A protein surface that mixes acidic and amide side chains with exposed leucines and isoleucines poses a double problem: a binder must cover the nonpolar groups while replacing the hydrogen bonds that the polar ones made with water. Such a site, largely helical, lay on a response regulatory domain-containing protein from Pseudoalteromonadaceae, against which nanobody variants were ranked. All structures and effects on binding were computed rather than measured.

Target sequence: MSHTIVIVDDDEAILRALNRLLKADFILILFTNPLEAIKYAKENEIDLVISDLLMPNIDGLNLLEQFKQIQPDCSRMLLTGYADLETSKSAIKQNIAHLITSKPWDNFELVMLIRLLIENSCLRKKML

Starting nanobody: EVQLLESGGGLVQPGGSLRLSCAASGFDFSLYGMSWVRQAPGKGPEWVSGISGLPSLKYYADSVQGRFTISRDNSKNTLYLQMNSLRAEDTAVYYCARGGWGYRKISGSLWRKLSRGQGTLVTVSS

In silico complex, binder last:
């Protein structure tokens, strides 16, 4: 059964790179616009959302906060070039993000983290 | 179009309090994190506080931690800053901005890109 990953980043090159890395194993729904990602999540079950932090309209932390409200069982990940330590601690402590990782990434490490996050979301959904 | 209007500034003695308000329109307020940024005369912008959209998260600059409280009322499309125990160094024009809420530092280039109001002057003087 293929799992669904929503990916939001205003940089299309990042979306293309993640698509090449992940499309063989997952259903990918890609957005440059966070508002469209929110609309999608209101109508479609997802297993993982991956967001960039620094985006011009709705930033990644605010996007993940919205996803937590809409689909509390989905896993939520920031993939960002920079986030300060206190912002990262707060996002994890408040369960807004489950994981924060860096750009650039190692492909093998990123795929392993994504699989763990999807397994966690599947376990949460089974507890319903 | 995005519109942000700050109010509530004025002259206050050291140790006093003020409450700033920011009326927001032209966008879905609850979907956006908001921030307060201040600029003292002759100085660059200083990020003061930020709040997420719902809100779940609030952040404060070290210089105001424990004295200032950020809040919002999403039913009224309004952002607030309660400023207590005011000091002379809090004297500045205070701006409400859409975004920038999770950034503990603000560069000149980020500042120029944020949607923001025209500011409200807070003067702390004996």
């Amino acid at each position: 059964m293929s799992h669904t990953i929503v990916i939001v980043d205003d940089d299309e090159a990042i979306l293309r790179a993640l698509n090449r890395l992940l499309k063989a194993d997952f259903i990918l729904i890609l957005f440059t616009n966070p508002l469209e990602a929110i609309k999608y999540a209101k109508e479609n079950e997802i297993d993982l959302v991956i967001s960039d932090l620094l985006m011009p309209n709705i930033d990644g932390l605010n996007l993940l906060e919205q996803f937590k409200q809409i689909q509390p069982d989905c896993s939520r990940m920031l993939l960002t070039g920079y986030a300060d330590l206190e912002t990262s601690k707060s996002a994890i402590k408040q369960n807004i993000a489950h994981l924060i990782t860096s750009k650039p990434w190692d492909n093998f490490e990123l795929v392993m983290l994504i699989r763990l996050l999807i397994e966690n979301s599947c376990l949460r959904k089974k507890m319903l | 179009e995005v519109q942000l209007l700050e109010s509530g500034g004025g002259l206050v003695q050291p140790g006093g309090s003020l409450r700033l308000s920011c009326a927001a329109s032209g966008f879905d307020f609850s979907l956006y994190g908001m921030s307060w940024v201040r600029q003292a005369p002759g100085k660059g912008p200083e990020w003061v506080s930020g709040i997420s959209g719902l809100p779940s998260l609030k952040y404060y600059a070290d210089s105001v931690q424990g004295r200032f409280t950020i809040s919002r009322d999403n039913s009224k499309n309004t952002l607030y800053l309660q400023m207590n125990s005011l000091r002379a160094e809090d004297t500045a024009v205070y701006y409400c901005a859409r975004g920038g809420w999770g950034y503990r530092k603000i560069s000149g280039s980020l500042w120029r890109k944020l949607s923001r109001g025209q500011g409200t002057l807070v003067t702390v003087s004996s």

Residues were numbered sequentially along each chain, not by an antibody scheme. Each step was compared with the baseline, the best design up to that point, and all substitutions were in the binder.

## Step 1: Positions 54, 57 and 104

L54->T and L57->I in CDR2 were combined with R104->K in CDR3. Binder L54 had rested against target E65 and Q69, with a backbone hydrogen bond to E65. L57 had touched target S90, Q94 and I96, and R104 had formed a salt bridge with target E86. The set was predicted to be deleterious and was dropped. No reliable pose emerged, although β-branched replacements may have fitted the leucine sites poorly.

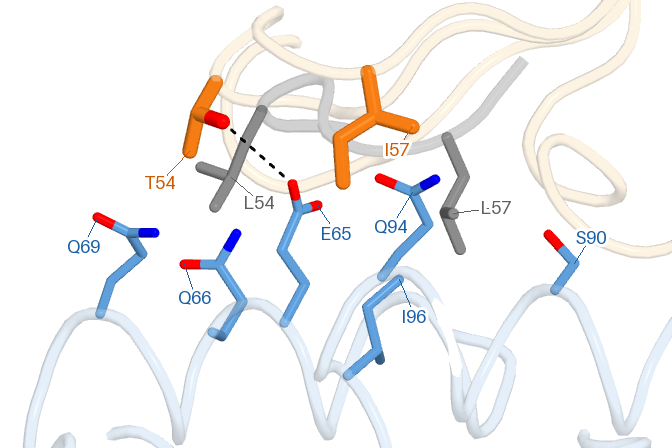
L57->I and L54->T near target E65, Q69, S90, Q94 and I96, with old side chains gray, new ones orange and target residues blue. In every panel, a dashed line is a polar contact in that particular model; a bond that most other predictions lack is treated as absent in the text.

## Step 2: Positions 32, 57 and 59

Y32->A in CDR1 accompanied L57->I and Y59->V in CDR2. Y32 had lain against target N57 and I58, Y59 against target T87 and S90, and L57 against target S90, Q94 and I96. This combination was predicted to be very harmful. The binder could not be placed with confidence, perhaps because smaller residues could not cover the surface that the rings had.

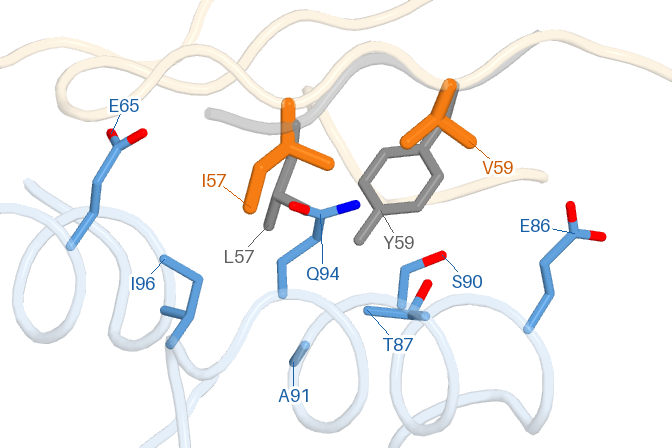
L57->I and Y59->V, laid onto the earlier design's pose, near target T87, S90, Q94 and I96.

## Step 3: Positions 52, 55 and 56

S52->N, P55->K and S56->H altered CDR2 around target E65. Both serines had hydrogen-bonded to that glutamate, S56 through its backbone as well, whereas P55 had only grazed it. Together they were predicted to be strongly deleterious, and the pose became uncertain. Small hydroxyl groups probably suited the close approach to the carboxylate, though no substitution was tested alone.

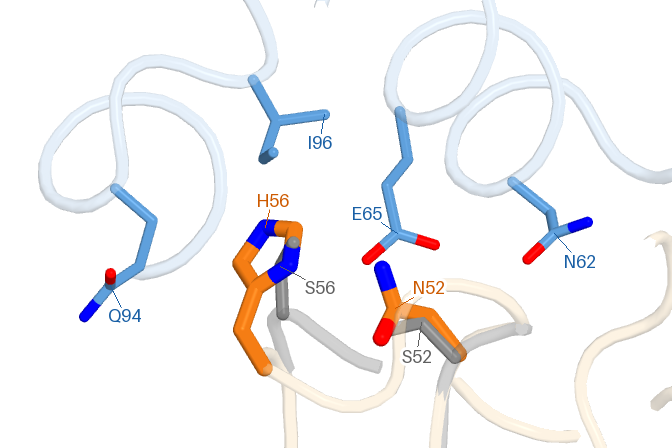
S56->H and S52->N, laid onto the earlier design's pose, near target N62, E65, Q94 and I96.

## Step 4: Position 104

R104->N replaced the CDR3 arginine that had paired with target E86. It was predicted to be neutral, and the baseline kept R104. The asparagine made no lasting contact, suggesting that the salt bridge contributed little, as is common for ion pairs that compete with water.

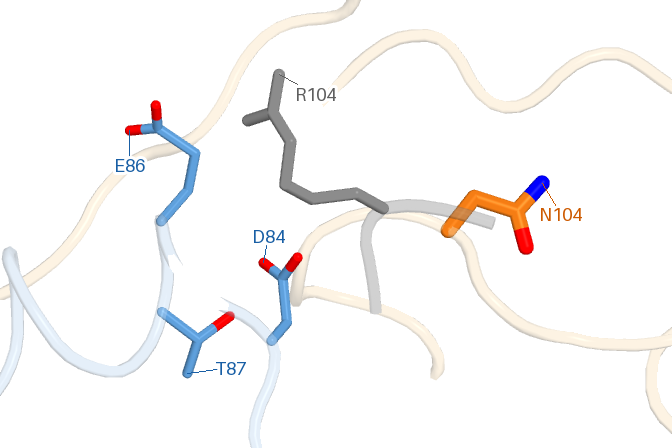
R104->N beside target D84, E86 and T87.

## Step 5: Position 55

P55->G removed the CDR2 proline that had brushed target E65. The substitution was predicted to be highly beneficial and entered the baseline. G55 made a backbone hydrogen bond to E65, plausibly because it had the amide hydrogen that proline lacks and let the loop relax. Binder L54 gained contact with target Q66, while L31 reached target I58 and lost its backbone bond to target N62.

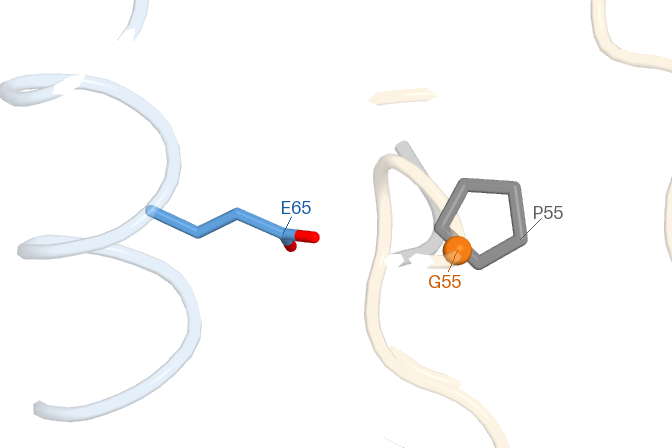
P55->G beside target E65.

## Step 6: Positions 31, 54 and 103

L31->W, L54->N and Y103->M changed one residue in each CDR. L31 had contacted target I58 and Q66, binder L54 had covered target E65, Q66 and Q69, and Y103 had leaned on the target's own L54. The trio was predicted to be severely harmful. Without a dependable pose, crowding by tryptophan could not be distinguished from lost packing at the other positions.

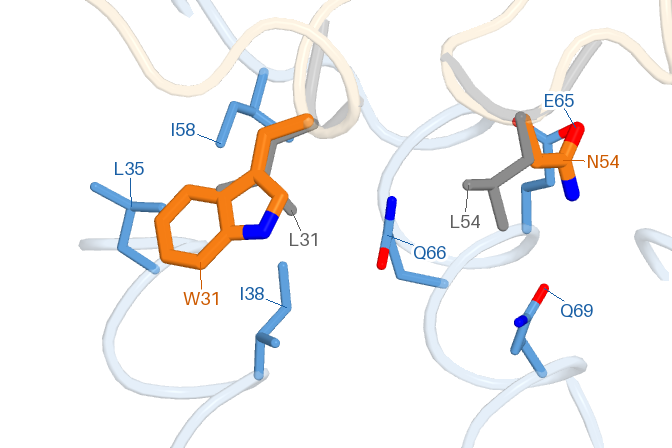
L31->W and L54->N, laid onto the earlier design's pose, near target I58, E65, Q66 and Q69.

## Step 7: Position 55

G55->L added a branched hydrocarbon side chain where glycine had bonded to target E65 through its backbone. Leucine was predicted to be strongly deleterious, and no convincing pose was found. Since leucine also has an amide hydrogen, the likely fault lay with its nonpolar side chain or its effect on loop shape.

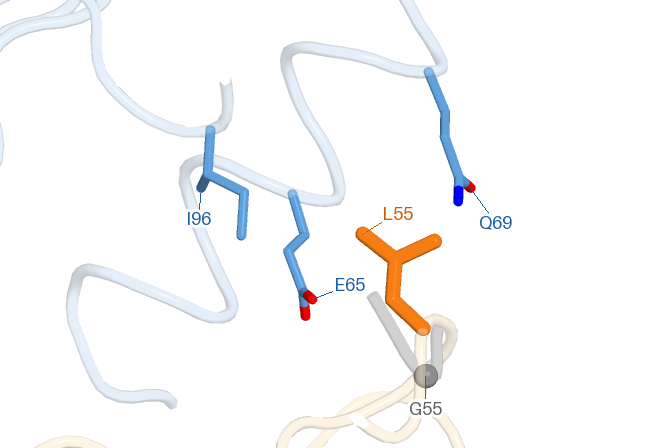
G55->L near target E65, Q69 and I96.

## Step 8: Position 53

G53->N replaced a CDR2 glycine whose backbone had hydrogen-bonded to target N62 and E65. This single change was predicted to be very harmful. It left the binding geometry unresolved, possibly because a backbone so close to the target allowed no room for a side chain.

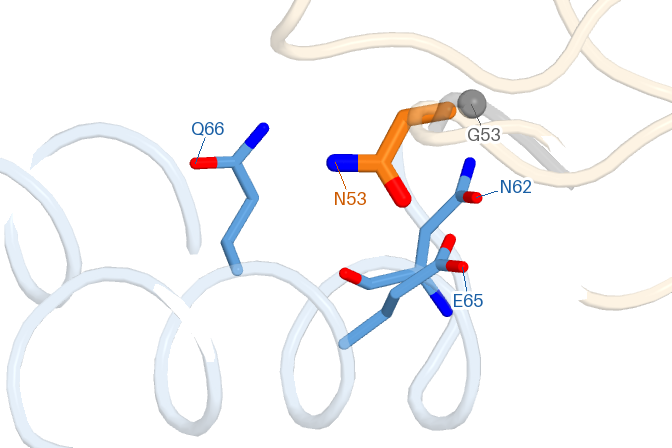
G53->N near target N62, E65 and Q66.

## Step 9: Positions 58, 101 and 102

K58->T in CDR2 joined W101->F and G102->F in CDR3. K58 had made no persistent contact, W101 had covered target D59, L61 and N62 with a hydrogen bond to D59, and G102 had skimmed target D84 and T87. The substitutions were predicted to be helpful, and all were carried forward.

F101 kept only the L61 and N62 contacts, but F102 settled against target L53, L54, D59 and L61. T58 remained unengaged, and Y59 gained contact with target E86. Burial of the target's leucines by the new ring was the likeliest explanation, although its effect was not isolated.

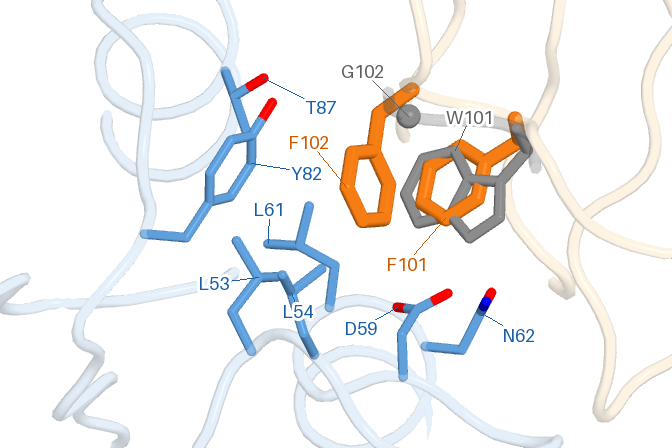
W101->F and G102->F near target L53, L54, D59, L61 and N62.

## Step 10: Positions 32, 55 and 101

Y32->F, G55->E and F101->W were made together. Y32 had touched target N57 and I58, G55 had bonded to target E65, and F101 had rested on target L61 and N62. Predicted to be beneficial, the set became part of the baseline.

F32 kept the tyrosine's contacts, and E55 kept the backbone bond despite carrying the same charge as E65. W101 regained its packing and hydrogen bond with target D59, while Y59 lost contact with target T87. The indole NH, which phenylalanine lacks, may have supplied the gain, but the contributions could not be separated.

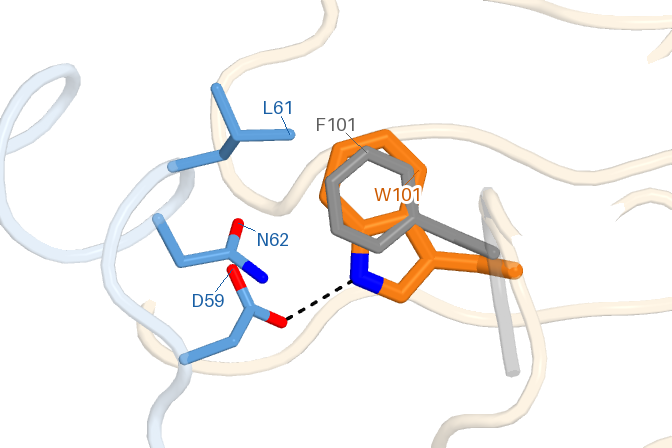
F101->W near target D59, L61 and N62.

## Step 11: Positions 54, 55 and 56

L54->H, E55->R and S56->L changed consecutive residues whose backbones had bonded to target E65. Binder L54 had also covered target Q66 and Q69, while S56 had offered E65 its hydroxyl and touched target I96. The result was predicted to be markedly deleterious.

In the altered pose, H54 met target L61, R55 had no stable partner, and L56 only grazed target L61, T87 and S90. L57 lost target L61, and R104 lost bonds it had been making to target D84 and T87. The loop had apparently released E65, despite arginine's complementary charge.

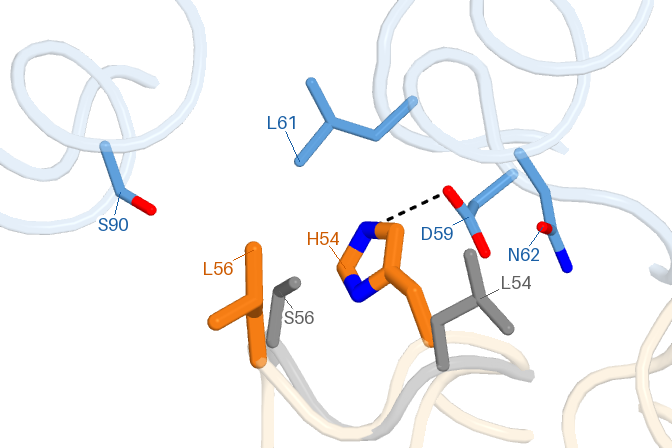
L54->H and S56->L, with the old binder laid onto the new pose, near target D59, L61, N62 and S90.

## Step 12: Positions 31, 54 and 104

This step combined L31->R, L54->I and R104->I. L31 had lain on target I58 and Q66, and binder L54 on target E65, Q66 and Q69. R104 had paired with target D84 and E86 and hydrogen-bonded to T87. The changes were predicted to be highly harmful and yielded no trustworthy pose. Charge beside I58, β-branching in CDR2 and lost ion pairs were all possible causes.

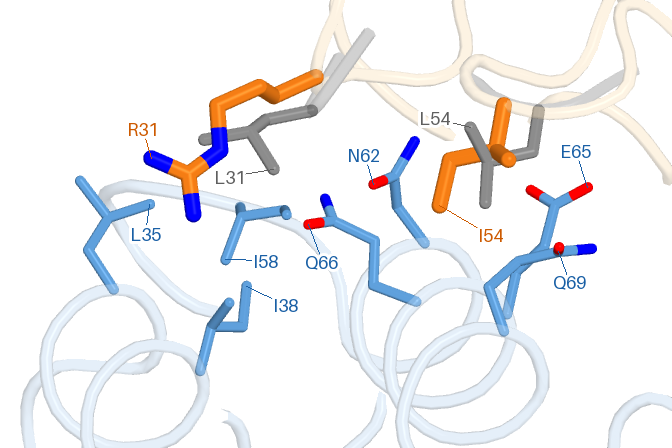
L31->R and L54->I near target I58, N62, E65, Q66 and Q69.

## Step 13: Positions 30, 54 and 101

S30->I was introduced with L54->Y and W101->Q. The S30 backbone had bonded to target Q66, binder L54 had engaged target E65, Q66 and Q69, and W101 had spanned target D59, L61 and N62. Their joint effect was predicted to be strongly deleterious.

I30 and Y54 preserved the old contacts, whereas Q101 kept the hydrogen bond to D59 but none of the packing. L31 traded its packing on target I58 and Q66 for a backbone bond to N62, and Y59 traded a hydrogen bond to target S90 for contact with T87. The pattern suggested, without proving, that a hydrogen bond alone could not replace the ring at 101.

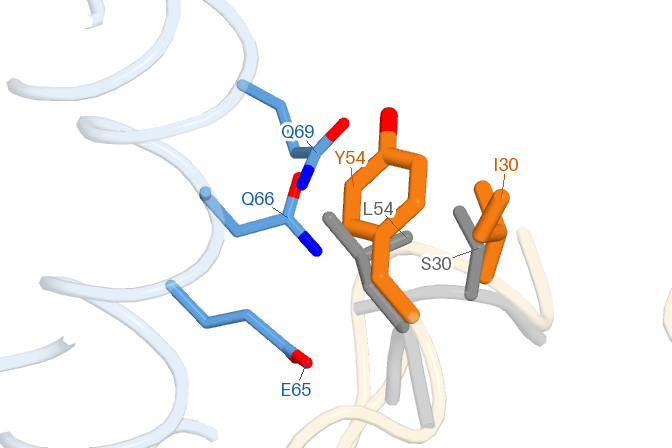
L54->Y and S30->I near target E65, Q66 and Q69.

## Step 14: Positions 101, 102 and 109

W101->F, F102->G and S109->D all fell in CDR3. W101 had engaged target D59, L61 and N62, F102 had covered target L53, L54, D59 and L61, and S109 had lacked a steady partner. This set was predicted to be harmful.

F101 retained the packing without the hydrogen bond, G102 made only a backbone bond to D59, and D109 stayed unengaged. The L31 and G33 backbones bonded to target N62 and F32 reached target L35, but L31 lost its packing and R104 its bond to target T87. Uncovering the target's leucines probably contributed, consistent with step 9, as may the loss of the indole.

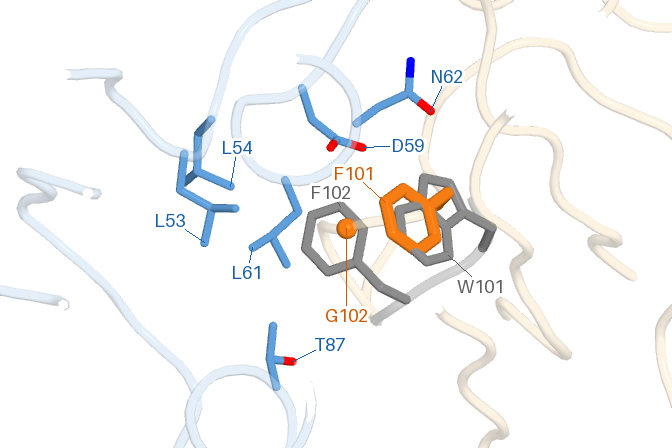
W101->F and F102->G near target L53, L54, D59, L61 and N62.

## Step 15: Position 55

E55->M replaced the glutamate whose backbone had bonded to target E65. Methionine was predicted to be severely deleterious, and the pose was no longer well defined. The contacts did not explain this, nor did size, since the two residues are similar in length. Taken with step 7, the result suggested that long nonpolar side chains disturbed a turn that accepted glycine or a well-hydrated acid.

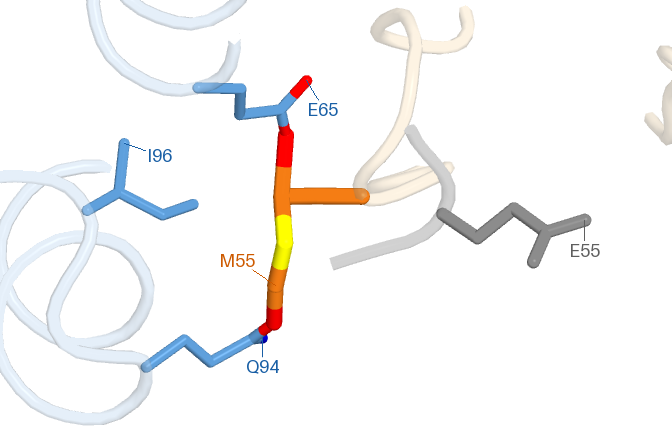
E55->M near target E65, Q94 and I96.

## The resulting design

The step 10 variant ranked best overall, with a confidently modelled interface and far better predicted binding than the start. It carried Y32->F, P55->E, K58->T and G102->F.

Final nanobody: EVQLLESGGGLVQPGGSLRLSCAASGFDFSLFGMSWVRQAPGKGPEWVSGISGLESLTYYADSVQGRFTISRDNSKNTLYLQMNSLRAEDTAVYYCARGGWFYRKISGSLWRKLSRGQGTLVTVSS

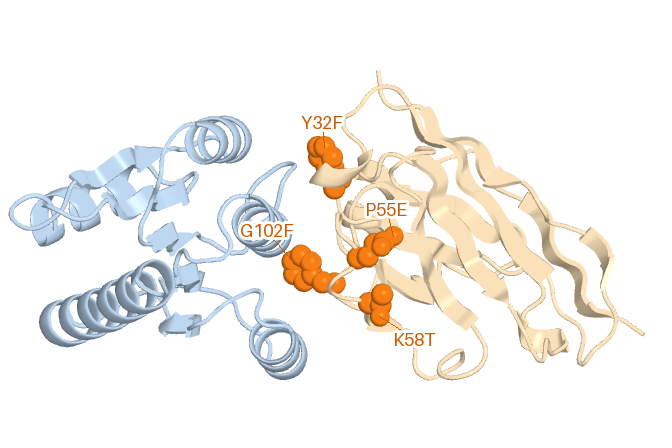
The whole final complex, with the target pale blue, the binder pale orange and side chains that differ from the start as orange spheres.

The predictions favored a CDR2 that surrounded target E65 with hydrogen bonds, from the hydroxyls of S52 and S56 and the backbone of residues 53 to 56, with glycine at 53 and glycine or glutamate at 55. In CDR3 they favored aromatic rings: W101 to cover target L61 and N62 while bonding to D59, and F102 to cover target L53, L54 and L61. Binder leucines at 31, 54 and 57 and aromatics at 32, 59 and 103 completed the packing, although these were only varied in combination. The charge at 104 appeared dispensable in the starting design.

The predictions disfavored asparagine at 53 and proline, leucine or methionine at 55. On the weaker evidence of combined substitutions, they also argued against enlarging the serines at 52 and 56, placing β-branched residues at 54 or 57, and removing the rings at 32, 59, 101 or 102.